# Reshaping a minibinder against rcdA

A methionine lies near the middle of a helical face of rcdA, the regulator of CtrA degradation from Alphaproteobacteria. This face is the site for a 75-residue minibinder with two helices. Every structure and every statement about binding here comes from computational prediction, not measurement.

Target sequence: MKSVSLVGDGWKNRVTEFASSEVFDRLFKEGMALVEEAAAYLDGPGRQQSRQLDREKALVYAAESMEVTTRLMQSASWLVVQRAVREGDMTSDEAGEDKFRLSAPGELRQLTAVEHLPEMLQDLVVRSRALYERVWRLDETLFAVEETPTENPVGNQLQRLQDIAESGAFDPLAIWRNVK

Starting binder: MMTEKEKKEEKKEIKELMEEAEEIIELLEDFKEILETLGDNPDYREVYERLKRLVDHAEEVLKEAIEELEEILKQ

That methionine, target Met73, initially touches binder Leu27, Leu28 and Leu51. Each candidate makes two replacements in the reference, meaning the best design so far, so neither replacement can be judged alone.

## p.Ile34Val and p.Tyr44Lys

With p.Ile34Val and p.Tyr44Lys, predicted affinity worsens sharply. Binder Val34 still touches target Phe100. Binder Tyr44 lies against target Val80 and Arg83, whereas Lys44 loses the valine and brings a positive charge beside the arginine. Repulsion plausibly contributes, and the reference stays.

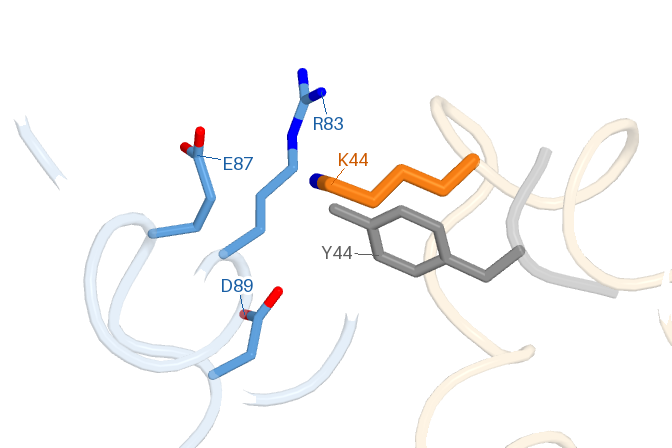
p.Tyr44Lys near target Arg83, Glu87 and Asp89, with the old side chain gray, the new one orange and target residues blue. In every panel, a dashed line is a polar contact in that particular model; the text goes by what most predictions agree on, which may be fewer bonds.

## p.Phe31Asp and p.Glu64Arg

I'd call p.Phe31Asp with p.Glu64Arg a heavy loser for predicted binding. Binder Phe31 covers target Ser77 and Val80, while Asp31 only hydrogen-bonds to the serine. Binder Arg64 gives up a salt bridge to target Arg51 and approaches target Arg47. Both lost nonpolar contact and repulsion could matter.

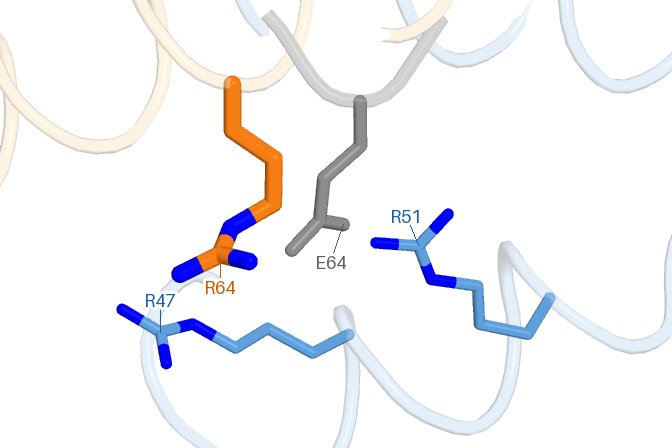
p.Glu64Arg beside target Arg47 and Arg51.

## p.Ala21Phe and p.Arg53His

Relative to the reference, p.Ala21Phe with p.Arg53His greatly weakens the modelled association. Binder Ala21 grazes target Met66, and Phe21 spreads across target Ala62, Ala63 and Met66. Binder His53 forfeits the arginine's salt bridge to target Glu36. Added contact evidently guarantees nothing, and the candidate is dropped.

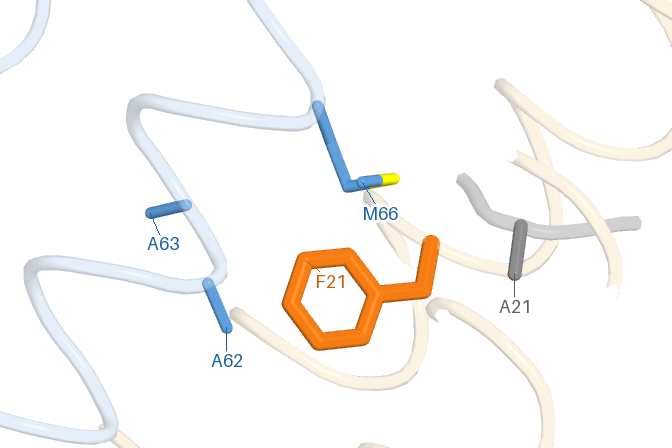
p.Ala21Phe with target Ala62, Ala63 and Met66.

## p.Leu38Asp and p.Arg50Gln

Next come p.Leu38Asp and p.Arg50Gln, and computed affinity falls steeply. In the binder's loop, Leu38 rests against target Ala84, Asp89 and Met90, but Asp38 finds no lasting partner. Binder Gln50 still touches target Glu36 but, being neutral, cannot keep the salt bridge. Either loss could explain the decline.

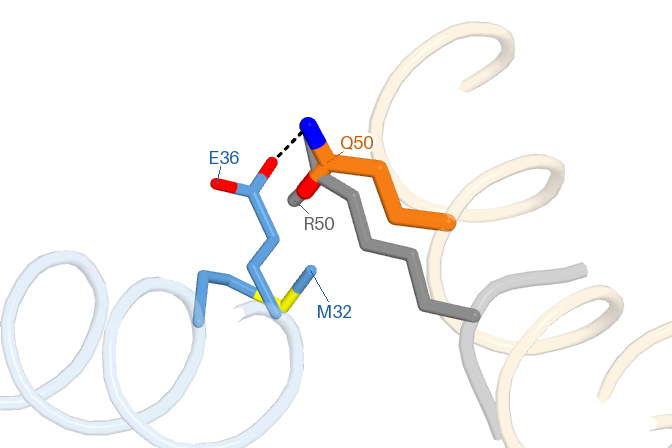
p.Arg50Gln near target Met32 and Glu36.

## p.Val47Leu and p.Glu60Asn

I'd judge p.Val47Leu with p.Glu60Asn a loser for predicted binding. Lengthening binder residue 47 moves its contact from target Met32 to Phe28 as the binder resettles. Binder Asn60 lacks the charge that pairs Glu60 with target Arg47, a possible cost. The reference stands.

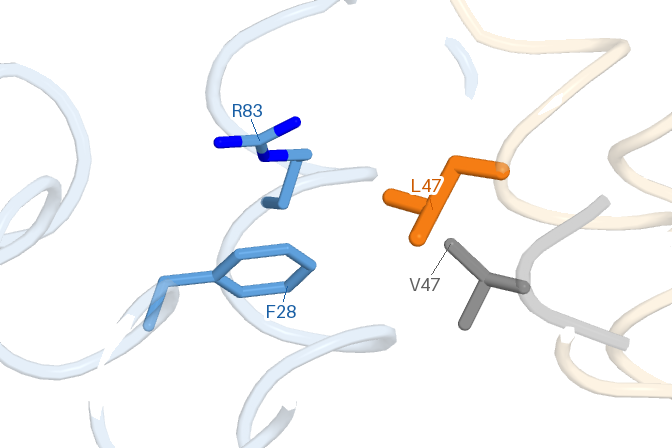
p.Val47Leu with target Phe28 and Arg83.

## p.Leu27Ile and p.Ile72Gln

Against the reference, p.Leu27Ile with p.Ile72Gln leaves the modelled association about the same. Binder Ile27 keeps target Met73 but loses Gln74, and binder Gln72 only brushes target Arg55, which the isoleucine lies against. These small losses seem tolerable, but neither replacement is kept.

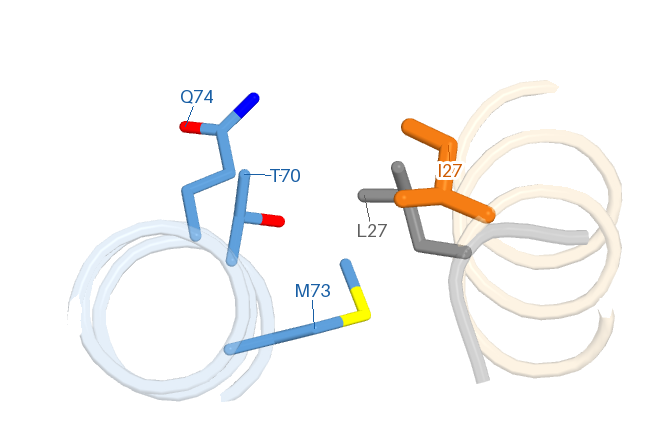
p.Leu27Ile near target Thr70, Met73 and Gln74.

## p.Ile24Lys and p.Leu69Ala

For p.Ile24Lys and p.Leu69Ala, expected affinity is much lower. Binder Ile24 nestles against target Met66, Thr69 and Thr70. Lys24 keeps only Thr70 and adds a salt bridge to target Glu67, while binder Ala69 no longer reaches target Arg55. The new charge pair apparently cannot repay the lost packing.

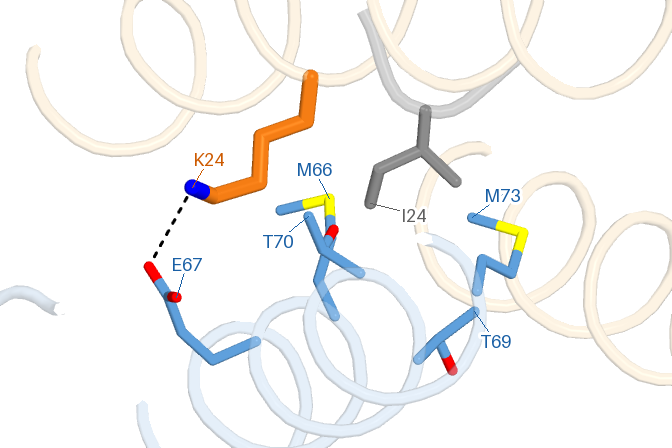
p.Ile24Lys among target Met66, Glu67, Thr69, Thr70 and Met73.

## p.Leu38Arg and p.Val61Phe

I'd rate p.Leu38Arg with p.Val61Phe far poorer for predicted binding. Binder Arg38 retains target Ala84 and Asp89 but loses Met90. Binder residue 61 exchanges target Tyr61 for Ala58, keeping Ala62. Both charges tried at binder position 38 accompany large declines, suggesting a nonpolar preference there.

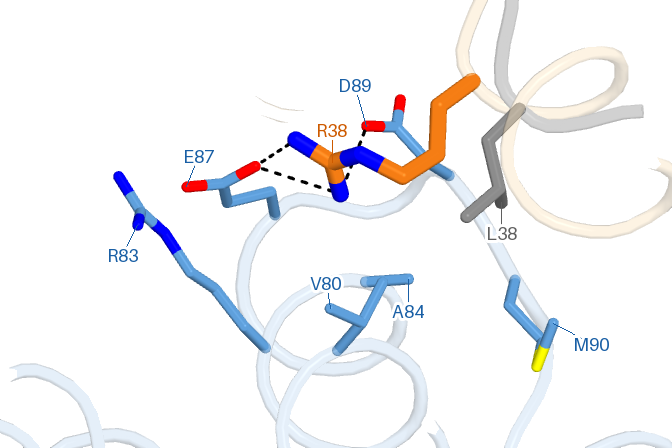
p.Leu38Arg near target Ala84, Asp89 and Met90.

## p.Glu20Arg and p.Leu54Tyr

Compared with the reference, p.Glu20Arg with p.Leu54Tyr hardly alters the modelled association. Binder Arg20 turns a like-charge encounter with target Glu67 into a salt bridge. Binder Tyr54 keeps target Ala39 but trades the leucine's Ala38, Thr69 and Leu72 contacts for Val35 and Glu36. Gains and losses may cancel, and neither replacement is kept.

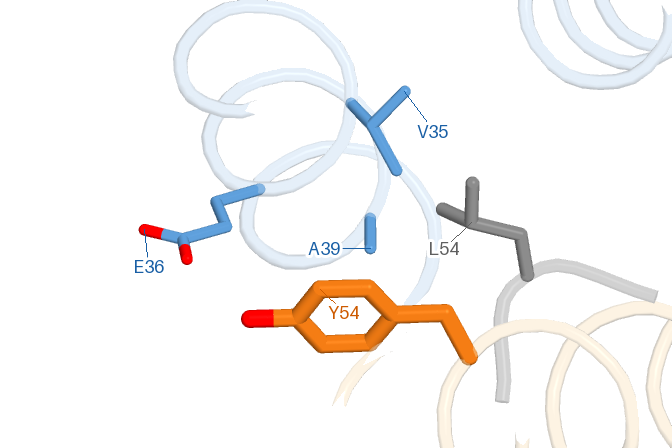
p.Leu54Tyr with target Val35, Glu36 and Ala39.

## p.Leu17Met and p.Leu54Asn

With p.Leu17Met and p.Leu54Asn, predicted affinity improves. Binder Met17 touches target Ala63 and Met66, as the leucine does. Binder Asn54 leaves the leucine's largely nonpolar patch, meets target Leu42 and hydrogen-bonds to target Ser65. The binder shifts, bringing its Phe31 against target Met73 and Ala76.

A small amide with a polar partner may favor this seating, although the methionine could also contribute. This candidate becomes the reference.

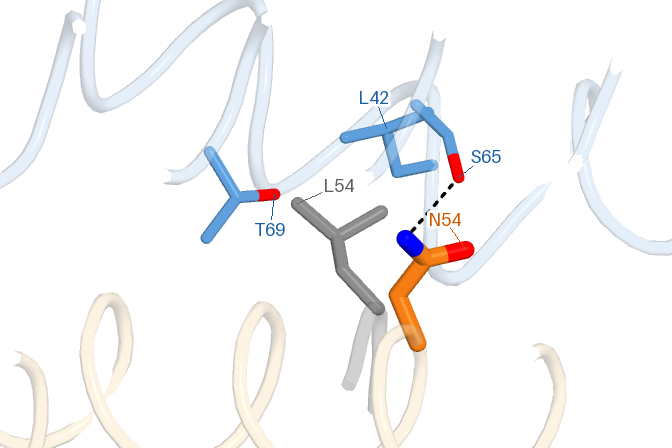
p.Leu54Asn near target Leu42, Ser65 and Thr69.

## p.Leu27Asp and p.Leu51Met

I'd call p.Leu27Asp with p.Leu51Met a major setback for predicted binding. Binder Asp27 loses the leucine's hold on target Thr70, Met73 and Gln74, perhaps because a short, charged group suits that surface poorly. Binder Met51 keeps target Met73 but swaps Ala39 and Thr69 for Val35 and Leu72. Both are discarded.

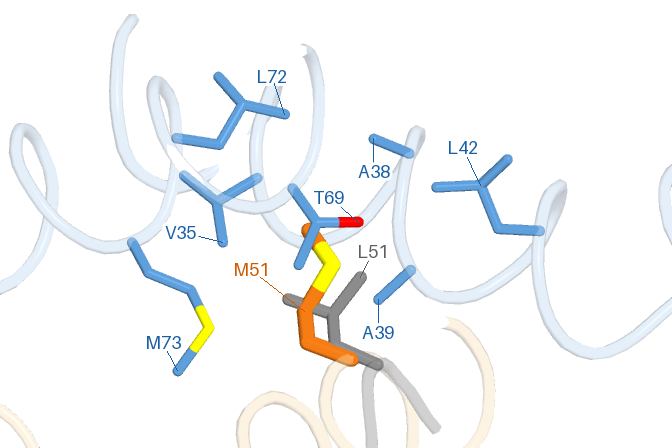
p.Leu51Met among target Val35, Ala39, Thr69, Leu72 and Met73.

## p.Leu27Gln and p.Tyr44Glu

Relative to the reference, p.Leu27Gln with p.Tyr44Glu strengthens the modelled association. Binder Gln27, longer than aspartate and neutral, keeps target Met73 and hydrogen-bonds to target Gln74. Binder Tyr44, by now against target Phe28 and Met32, gives way to a glutamate that forms a salt bridge with target Arg83.

Set beside the earlier lysine, this suggests that the sign of the charge matters at binder position 44. Both replacements enter the reference.

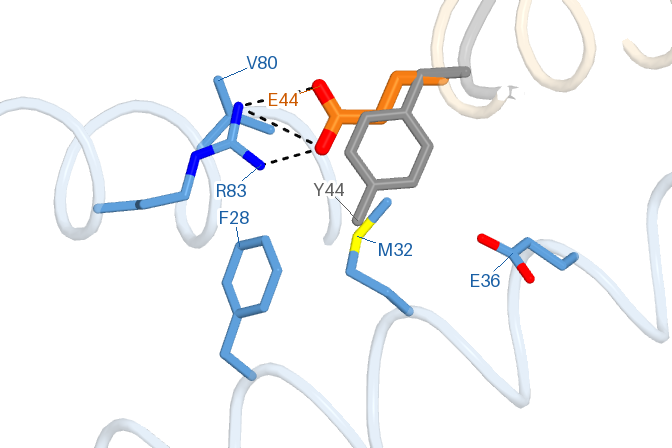
p.Tyr44Glu with target Phe28, Met32 and Arg83.

## p.Asn54Trp and p.Ala58Leu

With p.Asn54Trp and p.Ala58Leu, computed affinity worsens. Binder Asn54 now hydrogen-bonds to target Ser65, including its backbone, and to Thr69. Trp54 abandons these for target Val35 and Ala39, while binder residue 58 moves from target Ala62 and Met66 to Ala39 and Thr69. The lost bonds are a plausible cause, and the reference holds.

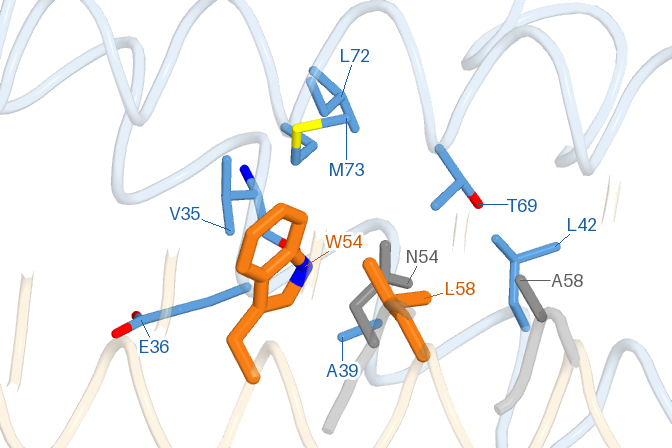
p.Asn54Trp and p.Ala58Leu near target Val35, Ala39, Leu42 and Thr69.

## p.Val47Leu and p.Ala58Leu

I'd call p.Val47Leu with p.Ala58Leu neutral for predicted binding. Binder residue 47 leaves target Val35 and Glu36 for Phe28 and Arg83, and binder Leu58 again meets target Ala39 and Thr69. Neither is kept, but tolerance of Leu58 here points toward the tryptophan as the previous candidate's liability.

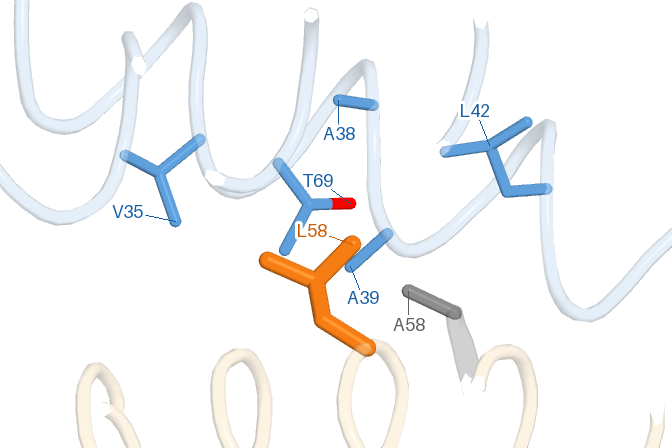
p.Ala58Leu near target Ala39, Leu42 and Thr69.

## p.Glu13Val and p.Glu64Phe

Against the reference, p.Glu13Val with p.Glu64Phe leaves the modelled association essentially unchanged. Binder residue 13 stays off the target either way. Binder Glu64 has no stable partner by now, whereas Phe64 touches target Arg47, Ser50 and Arg51 in a different binding arrangement. The extra contact brings no evident gain, so the reference stays.

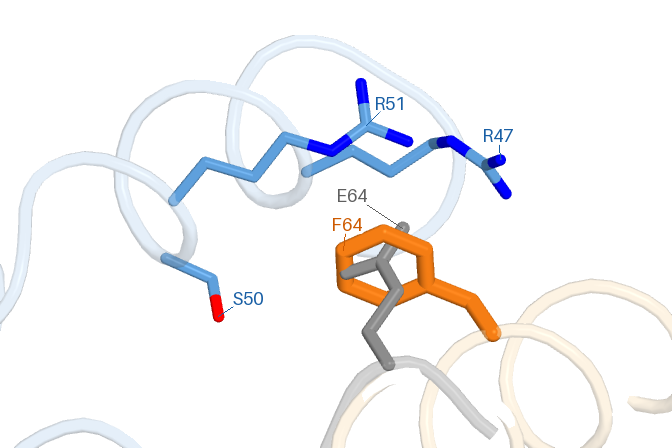
p.Glu64Phe beside target Arg47, Ser50 and Arg51.

## p.Val61Ala and p.Ile72Met

For p.Val61Ala and p.Ile72Met, expected affinity is maintained. Binder residue 61 moves from target Ala58 to Leu42 and Asp43. Binder Met72, unlike the isoleucine in this reference, reaches target Arg55 and Leu59. Losing the hydrogen bond from binder Gln27 to target Gln74 may offset this, and neither replacement is adopted.

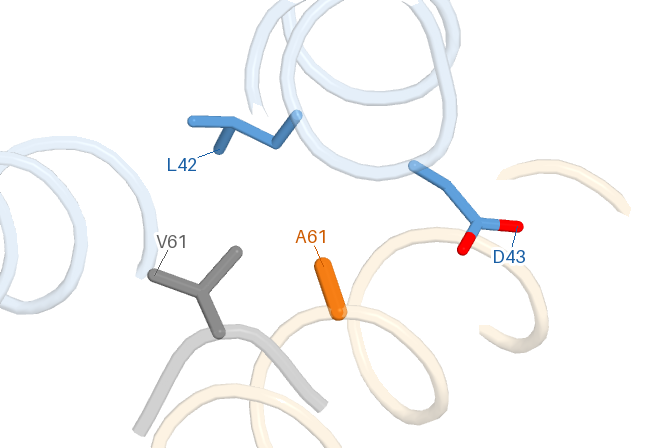
p.Val61Ala with target Leu42 and Asp43.

## p.Val47Leu and p.Val61Ala

I'd judge p.Val47Leu with p.Val61Ala about even for predicted binding. Binder Leu47 again turns to target Phe28 and Arg83, and binder Ala61 to target Leu42 and Asp43, while binder Leu38 slips off target Val80 and Val81. Contacts seem to be exchanged without net benefit, and the reference remains.

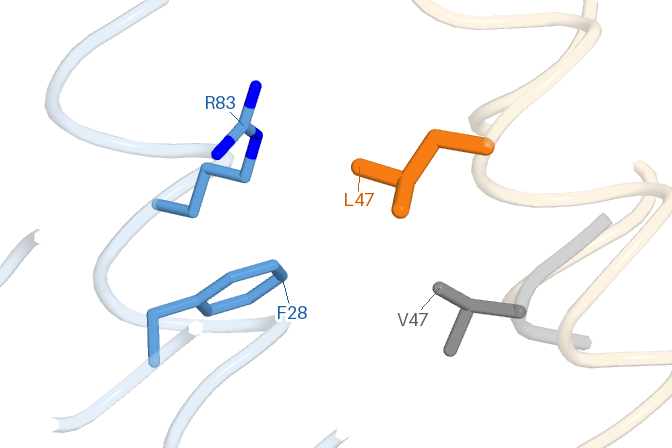
p.Val47Leu beside target Phe28 and Arg83.

## The resulting design

The best design carries p.Leu17Met, p.Leu27Gln, p.Tyr44Glu and p.Leu54Asn. It is predicted to bind far better than the starting binder, and its interface is modelled with confidence.

Final binder: MMTEKEKKEEKKEIKEMMEEAEEIIEQLEDFKEILETLGDNPDEREVYERLKRNVDHAEEVLKEAIEELEEILKQ

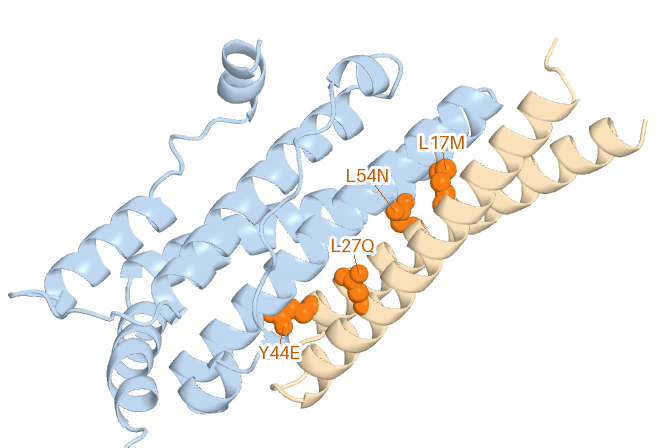
The whole final complex, with the target pale blue, the binder pale orange and side chains that differ from the start as orange spheres.

## What this target wants

The predictions favor a nonpolar core: binder Ile24 against target Met66, binder Leu28 and Phe31 against target Met73, and binder Leu51 against target Ala39 and Thr69. In the loop, binder Leu38 covers target Val80, Val81, Ala84 and Met90.

They also favor polar side chains with well-placed partners. These are a small amide at binder position 54 for target Ser65 and Thr69, a longer amide at 27 for target Gln74, and an acid at 44 for target Arg83. Binder Arg50 and Arg53 pair with target Asp43, and binder Glu10 and Glu68 with target Arg55.

Since replacements come in pairs, the cautions are inferences. The predictions argue against charge at binder positions 24, 31 and 38, aspartate at 27, tryptophan at 54, and positive charge at 44 or 64, near the target's arginines. They give little reason to add bulk merely to touch more of the target.